The target was 5-hydroxyisourate hydrolase from Pseudomonadota: MGKLTTHVLDTARGKPANGVKVSLYRIDEEGLHPLATTITNNDGRTDSPLIEEGLLTSGQYQLVFATASYFRNTNTPLETLPFLDEIVIRFGVSDHNQHYHVPLLVSPYGYSTYRGS

The starting antibody Fv, with its heavy and light chains each numbered sequentially, was: VH: QVQLVQSGAEVKKPGASVKVSCKASGYGSSSAYIHWVRQAPGQGLEWMGYILIKDGVAKYNEKFRGKATMTSDTSASTAYMELSSLRSDDTAVYYCARLLLGKGSFAYWGQGTTVTVSS VL: DIVMTQSPSTLSASVGDRVTITCKASQDIPDDFAWYQQKPGKAPKLLISDASTLQSGVPSRFSGSGSGTEFTLTISSLQPDDFATYFCQQYYSFPWTFGQGTKLEIK

The two are predicted to dock like this:
């Protein structure tokens, strides 16, 4: 049975990003439906999956990572209007029986994501 | 135009069950998330969970797991909530609701279904 | 579960008064917070989302403020239509929870 998880790595410090707010939405024809909101732990992970096994459905999803407040709390220099703040990742789940891991590698001026395992 | 129409009031005895319906209409109604919120007489509001009409996948507030069972009928754009083993403290108005786009706040509400449990 | 505590439980006021209702969260919920108005026999009506964003069609005499753990609903000049029960809600984490309500009564 599939689940949805994430992991946030702070590539400016080379450390897991503790304290990043992560919001998950389902995207449908009416817009965004909130499914989960949490904060990353000491390992840069969530304490439980964003979607537990048995609750994952096929469809389009959006993750939002609130990164500017995280960097300010770790004393990483940011401009008054930061170049990156909320990082938005839209992705598809085509097989709800698979595990989906959608991590974020982030620094003040860049990020990347991929489908992990 | 988004509308939610619920089934009528029910009077039940303890130990019985009841099934409340919520018919969604308007754009996207067959693929909607329907939330359930209860309000006991003179009390505040309690979020019970939601169901995605399209897939029938439901998330429950753990307080109501085992008491409430949510189901859906995609072709009828209708969500159902069944309450089992009714007790007098299950007496409440049960609302279905839909969210404001992108928020966890409830912009659209059904008219409510009063369930009364008395001997 | 995040507990939302409203105060006062009941508030008596006259038309034209400025009133304030407070809601406290048991933990930090940034601005994932809403206010509702409910009249007897009716479903709740959404007034404010994101702590301070007024919903379309809601009179400008209503305002919301606060973030984190303390939130305030203010009605700057009460009108007869404003006598109702008011509820706060957090939508920061599941289960979503509501305050117990504040009944606003005519003096």
């Amino acid at each position: 049975m599939g689940k949805l998880t994430t992991h946030v790595l702070d590539t400016a410090r080379g450390k897991p990003a503790n304290g990043v707010k992560v919001s998950l939405y389902r995207i449908d024809e009416e817009g965004l439906h909130p499914l989960a909101t949490t904060i990353t732990n000491n390992d840069g992970r969530t304490d439980s999956p964003l979607i537990e096994e048995g609750l994952l459905t096929s469809g389009q999803y959006q993750l939002v990572f609130a990164t500017a407040s995280y960097f300010r709390n770790t004393n990483t220099p940011l401009e008054t209007l930061p170049f990156l703040d909320e990082i938005v990742i839209r992705f598809g789940v085509s097989d709800h029986n698979q595990h989906y891991h959608v991590p974020l590698l982030v620094s003040p001026y860049g990020y990347s994501t991929y489908r992990g395992s | 135009q988004v509308q939610l129409v619920q089934s009528g009031a029910e009077v039940k005895k303890p130990g019985a069950s009841v099934k409340v319906s919520c018919k969604a209409s308007g754009y996207g109604s067959s693929s909607a998330y329907i939330h359930w919120v209860r309000q006991a007489p003179g009390q505040g509001l309690e979020w019970m969970g939601y169901i995605l009409i399209k897939d029938g996948v439901a998330k429950y507030n753990e307080k109501f797991r085992g008491k409430a069972t949510m189901t859906s009928d995609t072709s009828a754009s209708t969500a159902y909530m069944e309450l089992s083993s009714l007790r007098s403290d299950d007496t409440a108005v049960y609302y279905c609701a839909r969210l404001l786009l992108g928020k966890g706040s409830f912009a659209y509400w059904g008219q409510g279904t009063t369930v009364t449990v008395s001997s | 579960d995040i507990v939302m505590t409203q105060s006062p439980s009941t508030l008596s006021a006259s038309v034209g008064d400025r009133v304030t209702i407070t809601c406290k969260a048991s933990q930090d919920i940034p601005d994932d917070f809403a206010w509702y108005q409910q009249k007897p026999g009716k479903a709740p009506k959404l007034l404010i989302s994101d702590a301070s964003t007024l919903q379309s069609g809601v009179p400008s005499r209503f305002s919301g403020s606060g973030s984190g753990t303390e939130f305030t609903l203010t009605i700057s000049s009460l009108q007869p239509d404003d006598f109702a029960t008011y509820f706060c809600q957090q939508y920061y984490s599941f289960p979503w929870t509501f305050g117990q309500g504040t009944k606003l009564e005519i003096k």

Every structure and outcome here is a computed prediction, unconfirmed by experiment.

## Mutant 1: heavy S29N

With heavy S29N, the binder ranked alongside the starting design in predicted binding. The serine, in CDR-H1, had only grazed target E30, and the asparagine made no lasting contact. Exchanging small polar residues at the margin apparently mattered little. The starting design remained the parent, the best design so far and the basis for the next mutant.

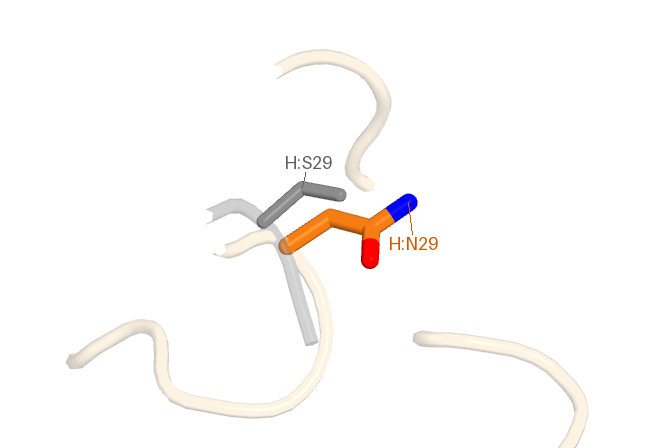
Heavy S29N is shown with the old side chain gray and the new one orange; target residues, blue in other close-ups, are too distant to appear. Throughout, dashed lines are the polar contacts of just the one model drawn; some don't hold up in repeat predictions, and the text doesn't count them.

## Mutant 2: heavy L99G

The heavy L99G mutant was predicted to bind far less avidly than the parent. In CDR-H3, the leucine had rested against H33 and P34 on a target strand. The mutant could not be placed reliably on the target, but glycine has no side chain to cover those rings, so lost packing was the likely cause.

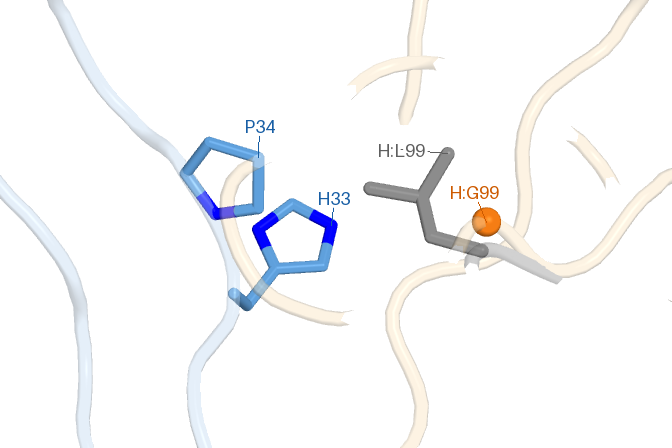
Heavy L99G is laid onto the parent's pose, with target H33 and P34.

## Mutant 3: heavy G28L

Given the substitution heavy G28L, the binder was expected to bind less strongly. This CDR-H1 glycine had brushed target E30, and the mutant's binding position was uncertain. So faint a contact did not explain the decline, though glycine may have permitted a loop shape that leucine disfavored.

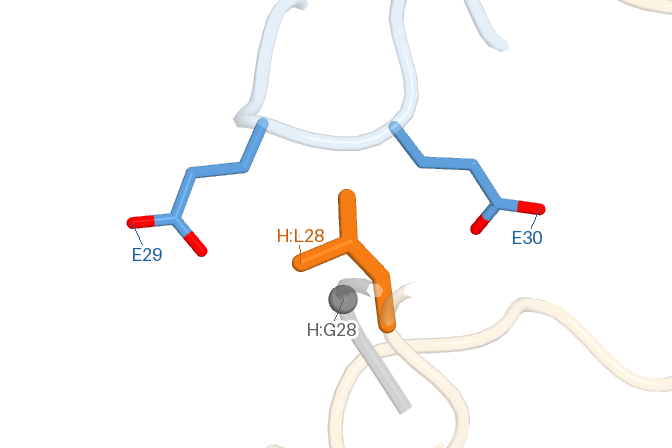
Heavy G28L is shown with target E29 and E30.

## Mutant 4: heavy Y27N and Y33M

The binder bearing heavy Y27N and Y33M was predicted to stick to the target worse than the parent. Within CDR-H1, Y27 had lain against target E29 and E30, and Y33 against target R26, H33 and L35. No dependable arrangement emerged for the mutant. Neither replacement offers tyrosine's broad, flat packing surface, but the loss could not be assigned to either substitution alone.

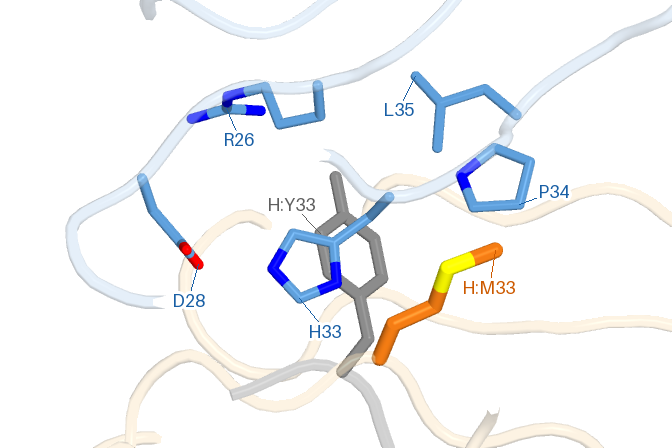
Heavy Y33M is shown with target R26, D28, H33, P34 and L35.

## Mutant 5: heavy G102L

With heavy G102L, the binder fell far below the parent in predicted binding. The backbone of this CDR-H3 glycine had formed a hydrogen bond with the backbone of target L32. Such a bond requires the chains to approach closely. Leucine may have crowded them apart or reshaped the loop, although the mutant's placement was too uncertain to tell.

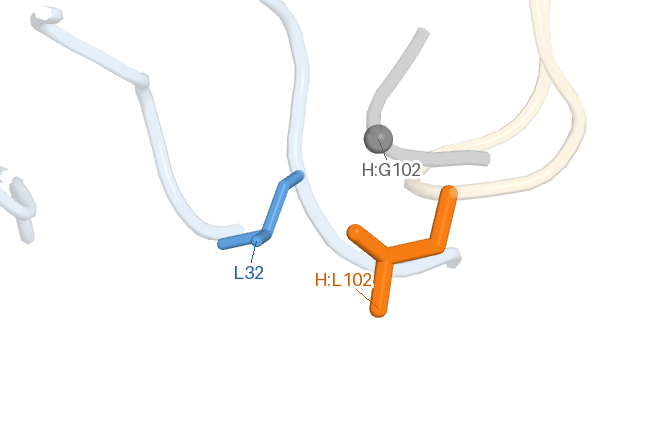
Heavy G102L is overlaid on the parent's pose, beside target L32.

## Mutant 6: heavy L52Y

The heavy L52Y mutant was expected to bind less avidly than the parent. The CDR-H2 leucine had made glancing contact with target R26 and T57, and the mutant had no well-defined binding position. A light touch does not guarantee spare room, and the longer, rigid tyrosine may have fitted poorly.

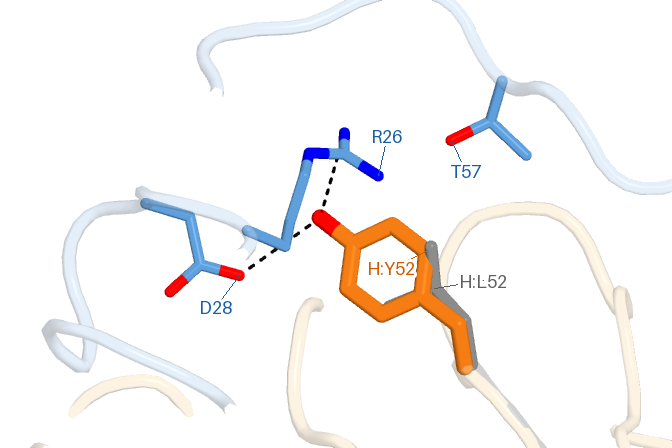
Heavy L52Y is shown with target R26, D28 and T57.

## Mutant 7: heavy G104D

Once given heavy G104D, the binder was predicted to bind much less strongly. This CDR-H3 glycine had only just reached target P34, and the mutant could not be positioned with confidence. Aspartate added bulk and a charge that proline cannot offset, either of which could have been costly in a confined space.

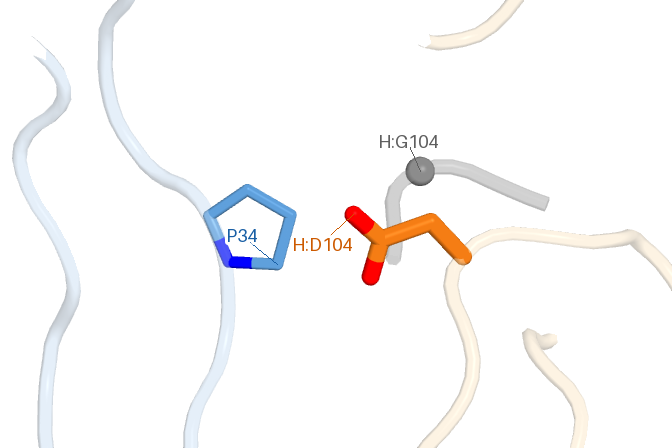
Heavy G104D is shown with target P34.

## Mutant 8: light P30F and D32Y

The binder bearing light P30F and D32Y was predicted to stick to the target far better than the parent. In CDR-L1, P30 had made no consistent contact, whereas F30 lay against target K21 and I39. Light D32 had formed a salt bridge with target K21, while Y32 hydrogen-bonded to target K21 and S23 and leaned on T37. Nearby, light Y92 lost its packing against target K21.

The rings probably suited these strands because isoleucine, threonine and the stem of lysine all offer nonpolar surface, while tyrosine can also satisfy polar groups. Neither substitution was tested alone, and both were carried forward in the new parent.

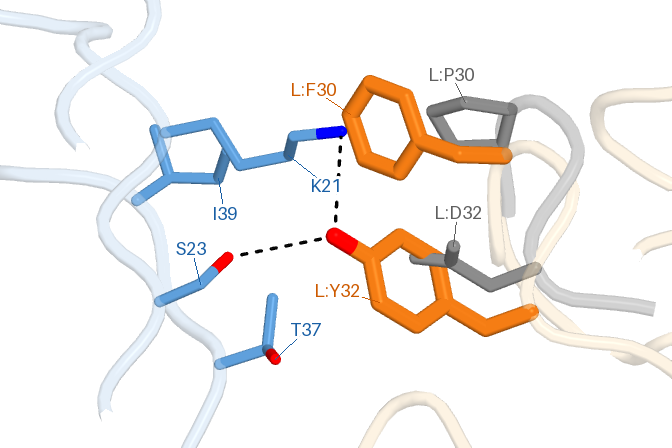
Light P30F and D32Y are shown with target K21, S23, T37 and I39.

## Mutant 9: heavy H35T

With heavy H35T, predicted binding ranked far below that of the new parent. The heavy-chain histidine had hydrogen-bonded to target H33. Threonine can form hydrogen bonds too, but it was probably too short to span this gap; the mutant gave no trustworthy complex in which to check.

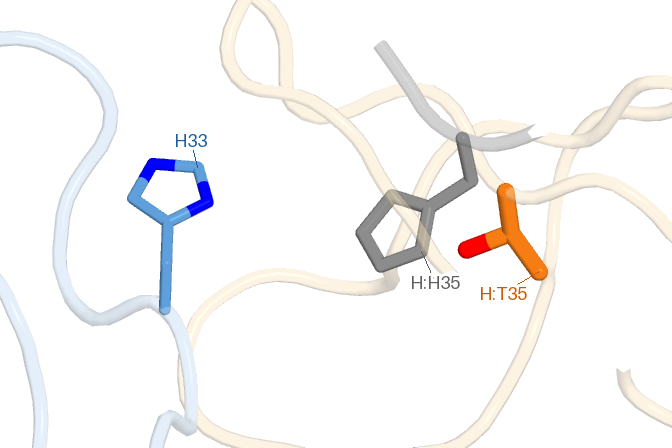
Heavy H35T is shown with target H33.

## Mutant 10: heavy R98E

The heavy R98E mutant was predicted to bind less avidly than the parent. At the base of CDR-H3, arginine had formed a salt bridge with target E30. Glutamate put a negative charge beside that same residue, and heavy Y27 also lost its contact with it. Turning attraction into repulsion probably loosened the hold on this acidic loop.

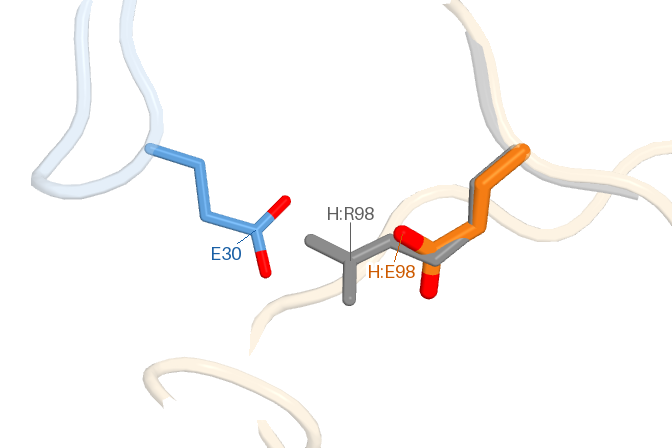
Heavy R98E is shown with target E30.

## Mutant 11: heavy K54D

After the substitution heavy K54D, the binder was computed to bind much less strongly. The CDR-H2 lysine had sat near target R26, another positive charge, so an aspartate might have seemed a natural partner. Yet the mutant found no convincing position on the target, and the contacts did not explain why. One nearby charge was a poor guide here.

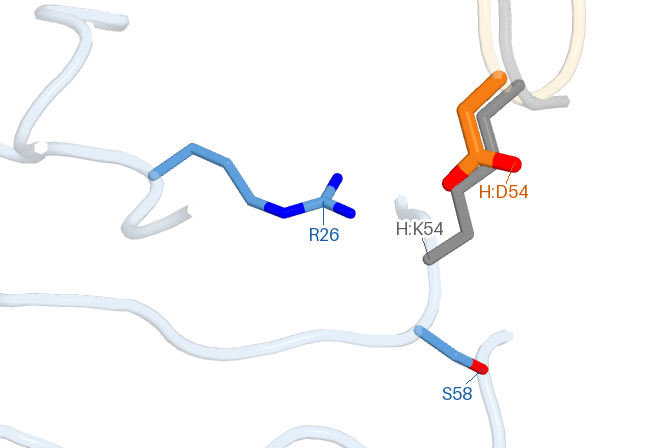
Heavy K54D is shown with target R26 and S58.

## Mutant 12: heavy L101P

The binder bearing heavy L101P was expected to hold the target better than the parent. Leucine and proline both packed against target E30, so no new partner accounted for the gain. Proline restricts the backbone and may have steadied CDR-H3 beside the hydrogen bond from heavy G102 to target L32. This mutant became the parent.

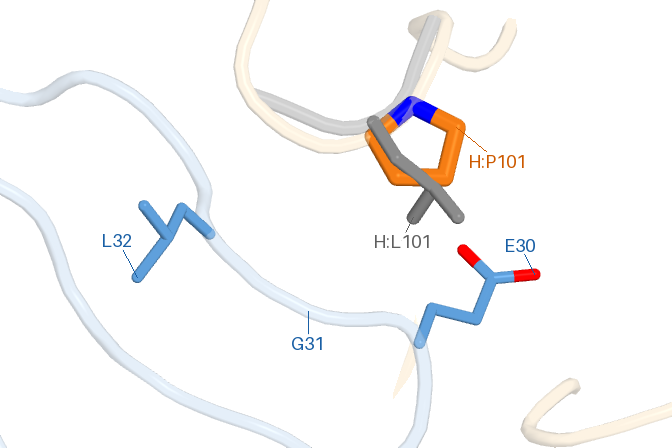
Heavy L101P is shown with target E30, G31 and L32.

## Mutant 13: heavy Y50G

With heavy Y50G, the binder ranked far below the parent in modelled binding. The CDR-H2 tyrosine had pressed against target H33, and without it the binding position was unresolved. Removing the whole side chain probably left a gap beside a target residue that several heavy-chain residues surrounded.

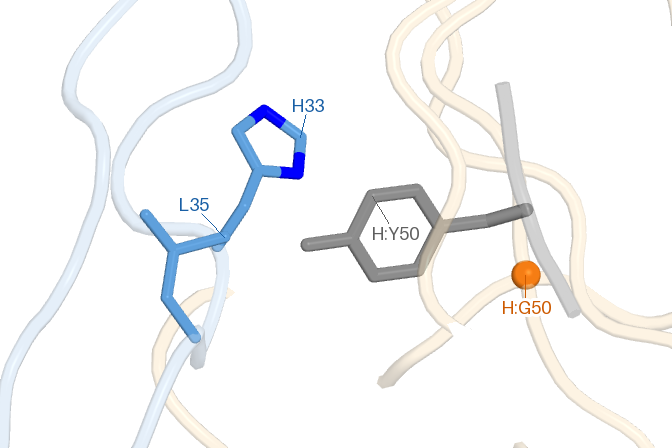
Heavy Y50G is shown with target H33 and L35.

## Mutant 14: heavy G28Y and H35Y

The mutant combining heavy G28Y and H35Y was predicted to bind less avidly than the parent. Heavy G28 had skimmed target E29, whereas Y28 packed against both E29 and E30. Heavy H35 had hydrogen-bonded to target H33, whereas Y35 merely grazed target P34. Heavy Y27 also lost its packing against target E29, as did heavy Y50 against target H33. These losses plausibly outweighed the added contacts, although the two substitutions' effects could not be separated.

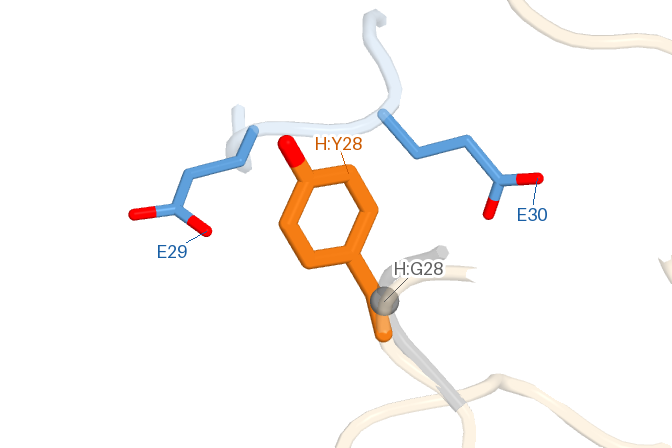
Heavy G28Y is shown with target E29 and E30.

## The final design and the target's preferences

The best design was mutant 12, which carried light P30F, light D32Y and heavy L101P and was predicted to bind far better than the start: VH: QVQLVQSGAEVKKPGASVKVSCKASGYGSSSAYIHWVRQAPGQGLEWMGYILIKDGVAKYNEKFRGKATMTSDTSASTAYMELSSLRSDDTAVYYCARLLPGKGSFAYWGQGTTVTVSS VL: DIVMTQSPSTLSASVGDRVTITCKASQDIFDYFAWYQQKPGKAPKLLISDASTLQSGVPSRFSGSGSGTEFTLTISSLQPDDFATYFCQQYYSFPWTFGQGTKLEIK

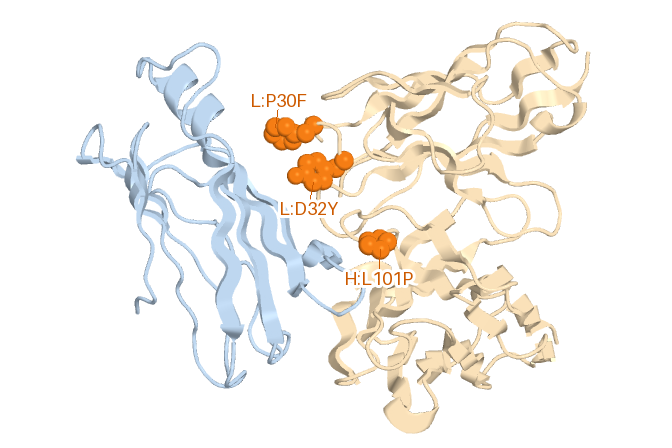
The final complex is shown with the target pale blue, the binder pale orange and the side chains that differ from the start as orange spheres.

The predictions favored a binder that enclosed the target strand from L32 to L35. That meant a hydrogen-bonding histidine at heavy 35, an aromatic ring at heavy 50, a hydrophobic side chain at heavy 99 and glycine at heavy 102 and 104. The target loop around E30 suited a positive charge at heavy 98 and proline at heavy 101. Two aromatic pairs were also favored, each tested only as a pair: heavy Y27 and Y33, and light F30 and Y32 against target K21, S23 and I39.

The predictions argued against stripping away packing side chains, replacing heavy H35, enlarging heavy G28, L52, G102 or G104, and making heavy 54 or 98 acidic.